Substitutions in a nanobody against a VPA1267 family protein

The target is a VPA1267 family protein from Pseudomonadota, possibly a single domain of it: MANGRQLSRENFETFLVWMASKSDQDFQSLESRGVLSRTKVSRECGFSKSSLDQNPHIKKALRTLESELRDRGVLPSLVKRS

The starting nanobody, numbered sequentially along its chain, is: QVQLVESGGGLVQAGGSLRLSCTASGRRVFLYEIAWFRQAPGKERDRVSAINLLLGETWYHDSVKGRFTISRDNAKNTVYLQMNSLKPEDTAVYYCAAESVVDPLFSGEYQYWGQGTQVTVSS

The predicted pose of the binder on its target:
């Protein structure tokens, strides 16, 4: 049984539940250098940072989440206009 | 809680095009999948297209593939359905609907619905 795909889906579902539980203030506390700290996120989700970083659905979801948080001023902007 | 407002419906000749808009308002709209449904008189509502706002992934019913394109403008919380090469059988009331992608009860039930916009394709 090739359960690598199963584990990846289970990690994404865990990530979704985790993300839904967080407030804006919670996300602010996870901020590091303009992004959500992948070390802190993976620790809170209960799987390795490598599993987080290599999951294509989690990567897409984090990109969307961070963009939405920046649009609302919860995370700082990554780029300043000169 | 999410509110949805459709616009862009109307009367068009066969072979023509229309673009529908669905503007969503509410908390954390990006955590939703937005779908377009259509319902012709006496028929069930059918899902036409969907977009997962969190992942950016899209889906199309086979009857509209190649003719319809779903897209989004995250800054405006708006989802578009570009409908090209319209046929009389596309005539229906079109609804946008939203379902949370993070709700623990992932049943495929869309919880929020717009009022609908009429699309009429004449021959």
């Amino acid at each position: 049984m090739a359960n690598g795909r199963q584990l990846s889906r289970e990690n994404f579902e865990t990530f979704l539940v985790w993300m839904a539980s967080k407030s804006d203030q919670d996300f602010q506390s996870l901020e590091s250098r303009g992004v959500l700290s992948r070390t802190k996120v993976s620790r809170e989700c209960g799987f390795s940072k490598s599993s987080l970083d290599q999951n294509p659905h989690i990567k897409k979801a984090l990109r969307t989440l961070e963009s939405e948080l920046r649009d609302r001023g919860v995370l700082p902007s990554l780029v300043k206009r000169s | 809680q999410v509110q949805l407002v459709e616009s862009g419906g109307g009367l068009v000749q066969a072979g023509g095009s229309l673009r529908l808009s669905c503007t969503a308002s509410g908390r954390r709209v990006f955590l939703y999948e937005i779908a377009w449904f259509r319902q012709a008189p006496g028929k069930e509502r059918d899902r036409v297209s969907a977009i997962n706002l969190l992942l950016g992934e899209t889906w199309y019913h086979d009857s509209v593939k190649g003719r319809f394109t779903i897209s989004r403008d995250n800054a405006k919380n708006t989802v578009y359905l570009q409908m090209n090469s319209l046929k009389p059988e596309d005539t229906a009331v079109y609804y946008c609907a939203a379902e949370s992608v993070v709700d623990p009860l992932f049943s495929g039930e869309y919880q929020y619905w717009g009022q609908g916009t009429q699309v009429t394709v004449s021959s």

All structures and changes in binding described here are computed predictions, not laboratory measurements.

1. L31M + V102L ranks higher than the starting design. In CDR1, Met31 lies against the target's Met19, as the leucine did. In CDR3, Val102 touched the target's Leu16 and Ala20, while the longer Leu102 rests on Leu16 alone. The binder's Val101 now also reaches Leu16, and its Arg28 gains a hydrogen bond to the backbone of the target's Met19. The new side chains may fit this nonpolar helix face better, though their separate contributions are unknown. Both are carried forward, and this variant becomes the baseline.

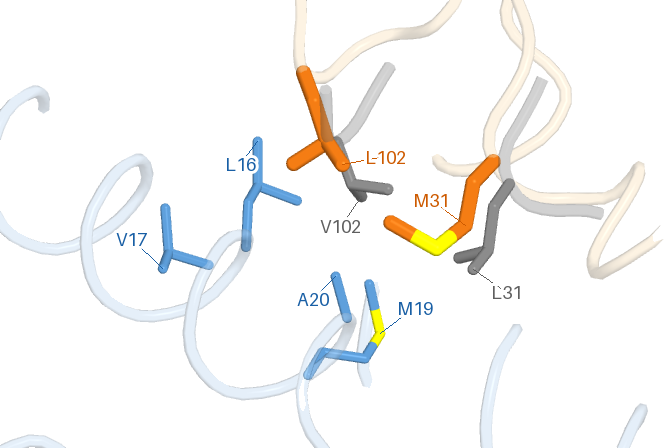
L31M + V102L beside the target's Leu16, Val17, Met19 and Ala20, with old side chains in gray, new ones in orange and target residues in blue. Each close-up shows one of several predicted models, with close polar atoms joined by dashes; a bond that most other predictions lack is treated as absent in the text.

2. L54M + E57H, both in CDR2, is predicted to weaken binding greatly. Leu54 sits against the target's Met19, Ala61 and Thr64, and its backbone hydrogen-bonds to Thr64. Methionine keeps that bond but trades the packing against Thr64 for contact with Leu16. The binder's Glu57 hydrogen-bonds to the target's His57 and forms a salt bridge with Lys60. Histidine still touches both, but lacks the negative charge to pair with lysine. The lost salt bridge is a plausible cost, as is the altered fit at position 54.

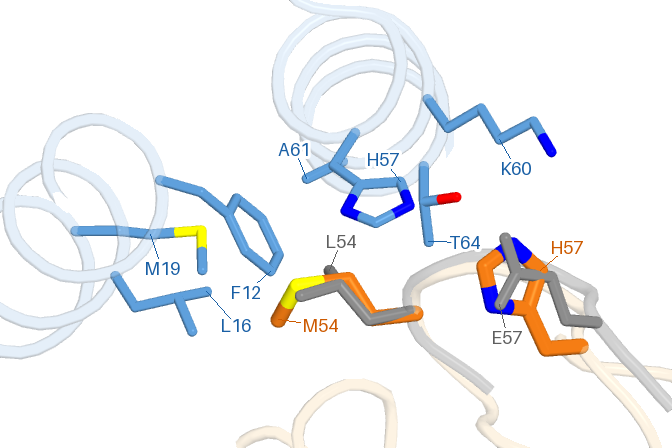
L54M + E57H with the target's Leu16, Met19, His57, Lys60, Ala61 and Thr64.

3. R28Y + L102P ranks far below the baseline. The complex cannot be modelled with confidence, so only the old contacts can guide us. Arg28 in CDR1 donates hydrogen bonds to the backbone of the target's Met19 and Lys22, an arrangement tyrosine is unlikely to reproduce. Proline removes the leucine that lies on the target's Leu16 and may also constrain CDR3.

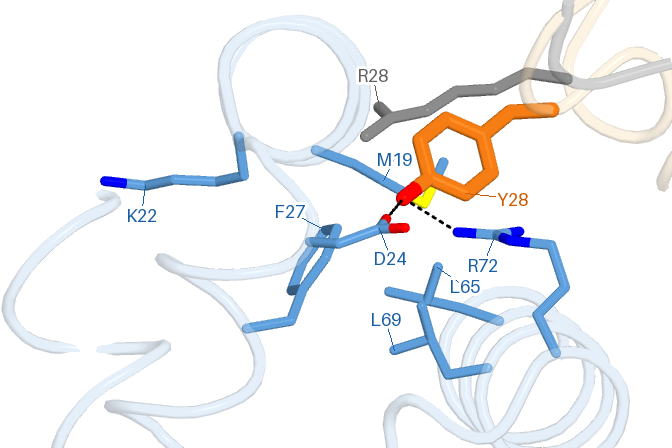
R28Y with the target's Met19, Lys22, Asp24, Phe27 and Arg72.

4. F30L + L54I is predicted to be strongly deleterious, although both substitutions are conservative. Phe30 in CDR1 spans the target's Thr64, Leu65 and Glu68, and the smaller leucine no longer reaches Leu65. Ile54 keeps the same partners as Leu54. Elsewhere, the binder loses the Arg28 bond to Met19, the Glu57 salt bridge to Lys60 and the Val101 contact with Leu16. This suggests that small changes in shape here can unsettle the wider interface.

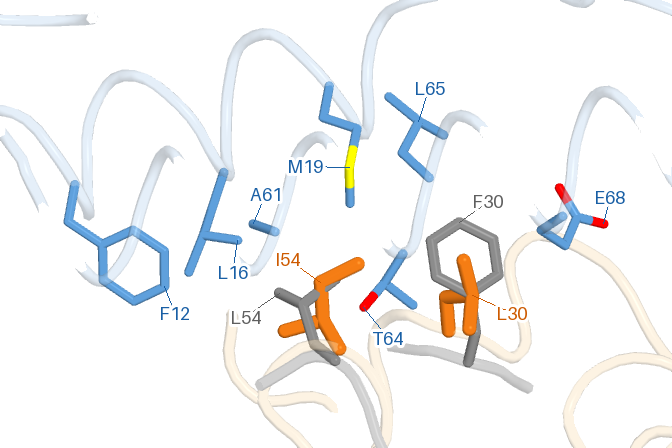
F30L + L54I with the target's Met19, Ala61, Thr64, Leu65 and Glu68.

5. With R28V + E57Q, the design ranks much lower. No reliable binding arrangement emerges. Valine's side chain cannot hydrogen-bond to the target backbone as Arg28 does, and glutamine has the shape of Glu57 without the charge that attracts the target's Lys60. The variant probably gives up polar anchors in both CDR1 and CDR2.

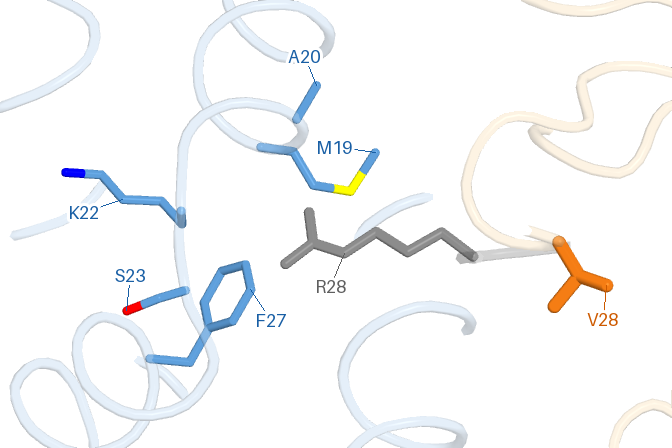
R28V, laid onto the baseline pose, near the target's Met19, Ala20, Lys22 and Phe27.

6. R28M + F30L is expected to weaken binding sharply. The nanobody's placement is too uncertain for new contacts to be read. Methionine approaches arginine in length but has no donor groups for the backbone of the target's Met19 and Lys22, so length alone may not suffice. Leucine again removes the broad ring that covers the target's Thr64, Leu65 and Glu68.

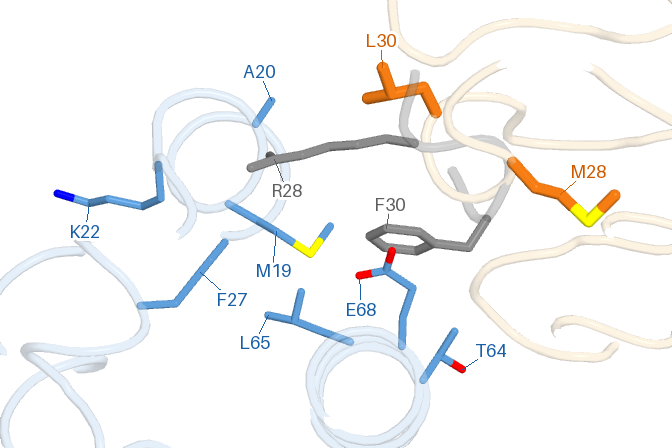
R28M + F30L, laid onto the baseline pose, with the target's Met19, Lys22, Thr64, Leu65 and Glu68.

7. L55S + L102S ranks far lower. In the baseline, Leu55 in CDR2 nestles against the target's Phe12 and His57, and Leu102 against Leu16. Serine is small and polar, and would cover little of either surface. Lost hydrophobic packing is the likely explanation, though there is no dependable model of the complex in which to check it.

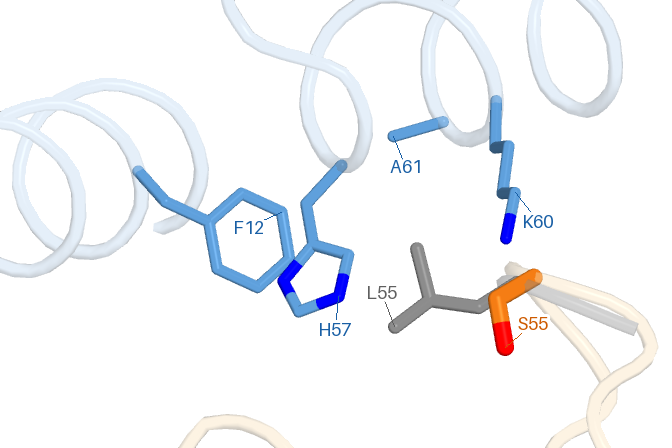
L55S, laid onto the baseline pose, with the target's Phe12, His57, Lys60 and Ala61.

8. R27E + E57W is predicted to be deleterious. Position 27 in CDR1 makes no lasting contact with the target as either arginine or glutamate. Trp57 leans against the target's His57, but gives up the hydrogen bond to it and the salt bridge with Lys60. Aromatic packing appears to be a poor exchange for those polar interactions, although the charge reversal at position 27 could also contribute.

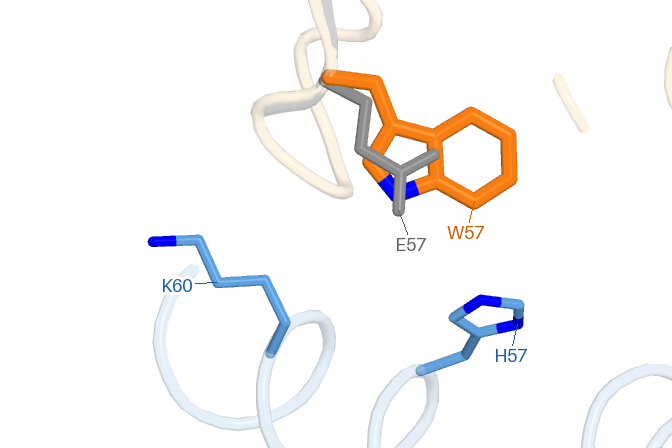
E57W beside the target's His57 and Lys60.

9. F30S + L55S is predicted to weaken binding substantially. The resulting pose is not trustworthy. Phe30 normally covers the target's helix around Leu65, and Leu55 meets the rings of its Phe12 and His57. Shrinking both to serine presumably leaves too little nonpolar surface to hold CDR1 and CDR2 in place.

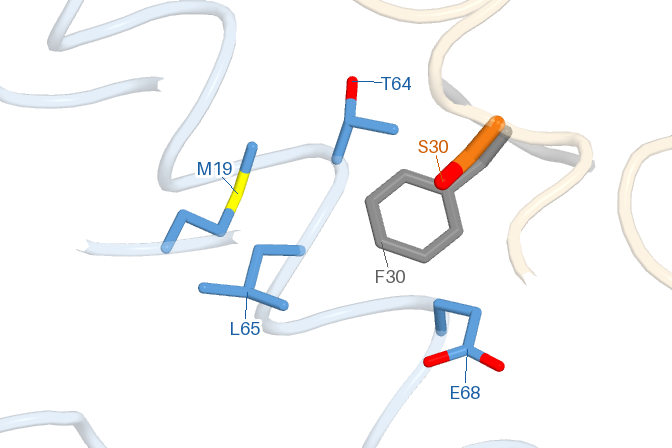
F30S, laid onto the baseline pose, with the target's Met19, Thr64, Leu65 and Glu68.

10. S100D + L102R, both in CDR3, ranks lower than the baseline. Neither serine nor aspartate at position 100 engages the target consistently. Arg102 keeps the contact with the target's Leu16 and adds Ala20, as its long carbon chain allows. Its charge finds no partner on this nonpolar patch, which may explain the decline: touching more residues need not mean a better fit.

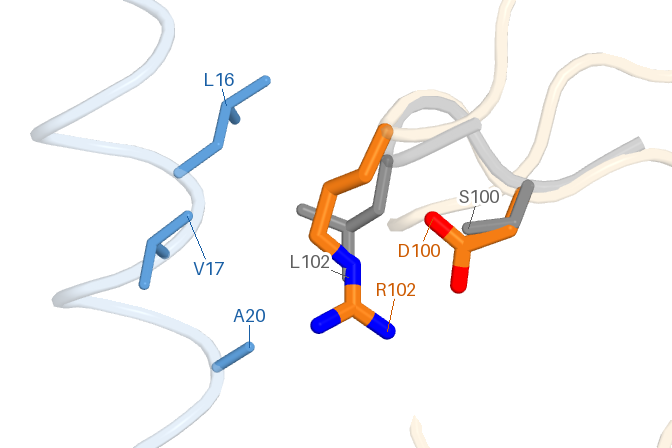
S100D + L102R near the target's Leu16, Val17 and Ala20.

11. R28N + L53Q is predicted to be highly deleterious. Asn28 loses the hydrogen bonds to the backbone of the target's Met19 and Lys22 and only grazes Arg72. Position 53 in CDR2 merely brushes the target's Thr64, before and after. The salt bridge from the binder's Glu57 to Lys60 also disappears. Asparagine can donate hydrogen bonds but seems too short here, suggesting that position 28 needs reach as well as donor groups.

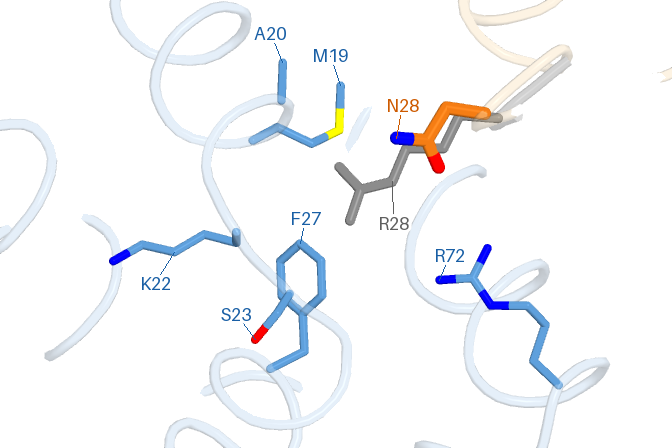
R28N with the target's Met19, Lys22, Phe27 and Arg72.

12. L53Y + L54H falls far down the ranking, with no credible bound structure. Leu53 is marginal to the interface, whereas Leu54 fits among the target's Met19, Ala61 and Thr64. A flat, polar histidine ring may suit that mostly nonpolar site poorly, though the bulky tyrosine could be a problem too.

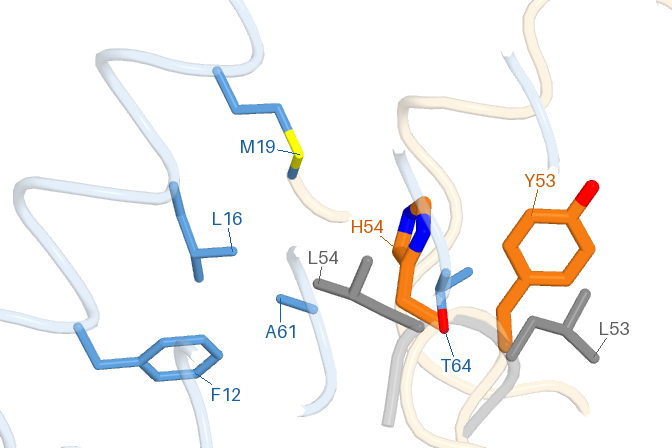
L53Y + L54H, laid onto the baseline pose, with the target's Leu16, Met19, Ala61 and Thr64.

13. L53I + L54H likewise ranks far below the baseline, and its pose is again uncertain. Isoleucine is a much milder replacement for Leu53 than tyrosine, yet the outcome is similar. Suspicion therefore falls on the shared His54 and its fit between the target's Met19 and Ala61, although that substitution is never tested alone.

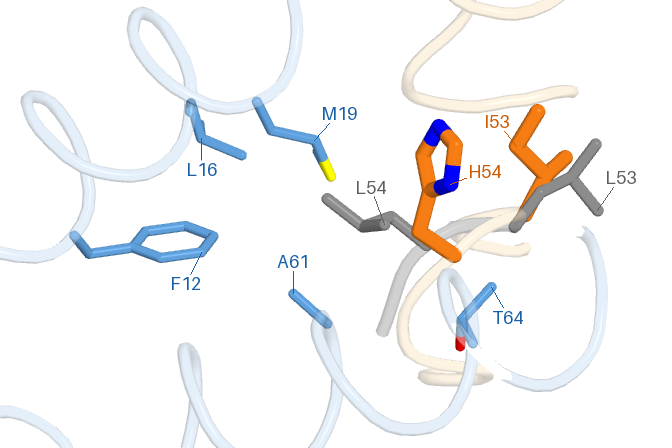
L53I + L54H, laid onto the baseline pose, with the target's Leu16, Met19, Ala61 and Thr64.

14. E57S + L102N is predicted to weaken binding. Ser57 no longer holds on to the target's His57 or Lys60, and the polar Asn102 only skims Leu16 and Ala20. The binder's Val101 also leaves Leu16, while its Met31 gains contact with Ala20. That gain apparently cannot offset the lost charge pair and thinner hydrophobic packing.

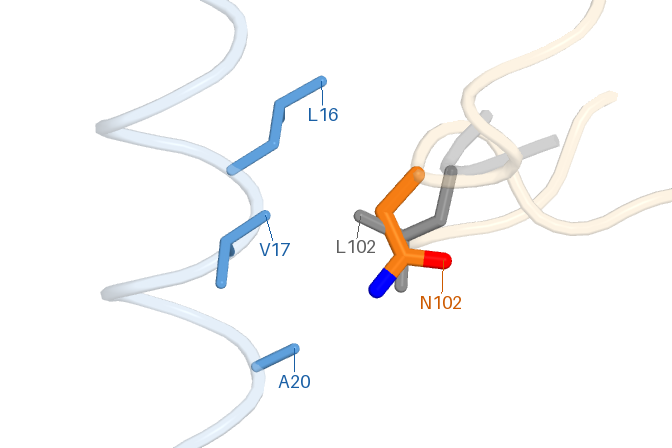
L102N beside the target's Leu16, Val17 and Ala20.

15. M31S + L102I ranks much lower. Ser31 loses the contact that methionine makes with the target's Met19. Ile102, branched closer to the backbone than leucine, shifts from the target's Leu16 to Met19 and Ala20, and the binder's Val101 loses Leu16 as well. Uncovering Leu16 and shortening the side chain at position 31 may both be costly.

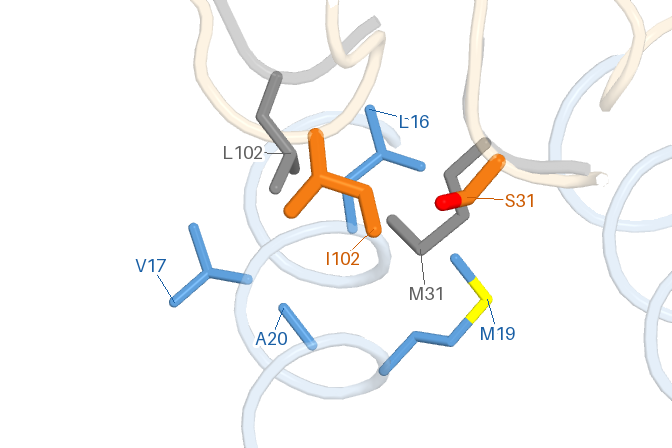
M31S + L102I with the target's Leu16, Val17, Met19 and Ala20.

16. P104R + F106Y, both in CDR3, is predicted to strengthen binding. Neither original residue has a stable contact with the target, nor does Arg104. Tyr106, however, lies against the target's Glu13 and hydrogen-bonds to it, a bond that phenylalanine's side chain cannot make. Elsewhere, the binder's Arg28 gains a salt bridge with Asp24, Met31 reaches Ala20, and Val101 moves from Leu16 to Phe12. The tyrosine hydroxyl offers the most direct explanation, but removing proline may also let the loop settle differently. Both substitutions join the baseline.

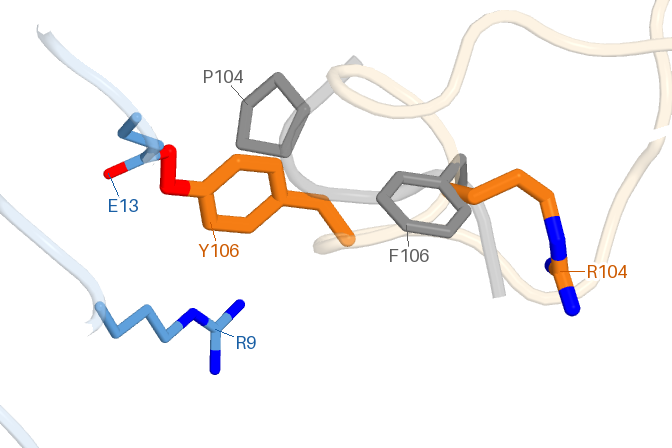
P104R + F106Y near the target's Arg9 and Glu13, with the previous binder laid onto the new pose.

17. L54N + L102W ranks far below the new baseline, and its binding mode is unresolved. Asparagine puts a polar amide where Leu54 meets the target's Met19, Ala61 and Thr64. Tryptophan may be too large for the place Leu102 now occupies against the target's Leu16 and Val17. Neither substitution is kept.

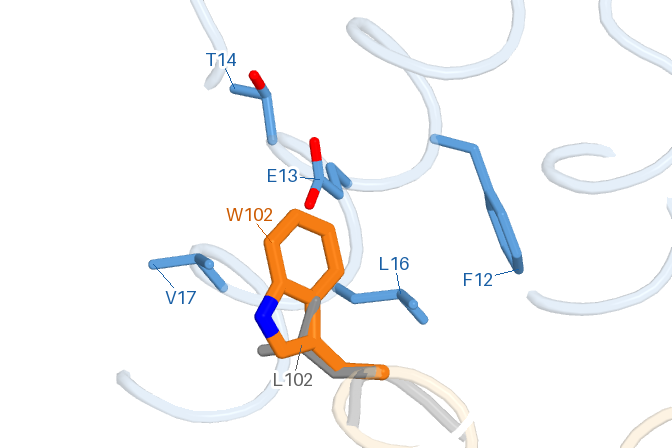
L102W, laid onto the baseline pose, with the target's Phe12, Glu13, Leu16 and Val17.

The best design is variant 16, which carries L31M + V102L + P104R + F106Y. It ranks far higher than the starting nanobody, and its interface is predicted with confidence.

Its sequence is: QVQLVESGGGLVQAGGSLRLSCTASGRRVFMYEIAWFRQAPGKERDRVSAINLLLGETWYHDSVKGRFTISRDNAKNTVYLQMNSLKPEDTAVYYCAAESVLDRLYSGEYQYWGQGTQVTVSS

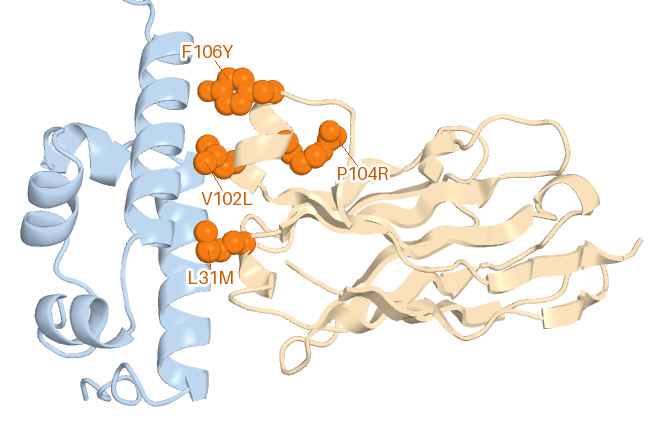
The final complex, with the target in pale blue, the binder in pale orange and side chains that differ from the start as orange spheres.

What does this target want from a binder? Every variant pairs two substitutions, so preferences at single positions remain inferences. The predictions favor a closely fitted hydrophobic core against the target's helices. The binder's Phe30 supplies a broad ring over Thr64, Leu65 and Glu68, and Met31 a long nonpolar chain over Met19 and Ala20. Leu54 fits against Met19, Ala61 and Thr64, with a backbone hydrogen bond to Thr64, while Leu55 meets Phe12, His57 and Ala61. From CDR3, Val101 covers Phe12, and Leu102 covers Leu16 and Val17.

Around that core, the predictions favor specific polar partners. Position 28 suits arginine, long and positive enough to reach the target's Met19 and Lys22 backbone and pair with Asp24, despite the like charge of the target's nearby Arg72. Position 57 suits a negative glutamate facing the target's Lys60. Tyrosine at position 106 supplies a ring and a hydroxyl for the target's Glu13, beside the binder's Leu105, which also touches Glu13 and hydrogen-bonds through its backbone to the target's Arg9.

The predictions argue against giving up Arg28 or the charge of Glu57, and against small or polar side chains at positions 30, 31, 54, 55 and 102. Even hydrophobic replacements at positions 30, 54 and 102 appear in much lower-ranked variants, so the favored binder matches the target in shape as well as in chemistry.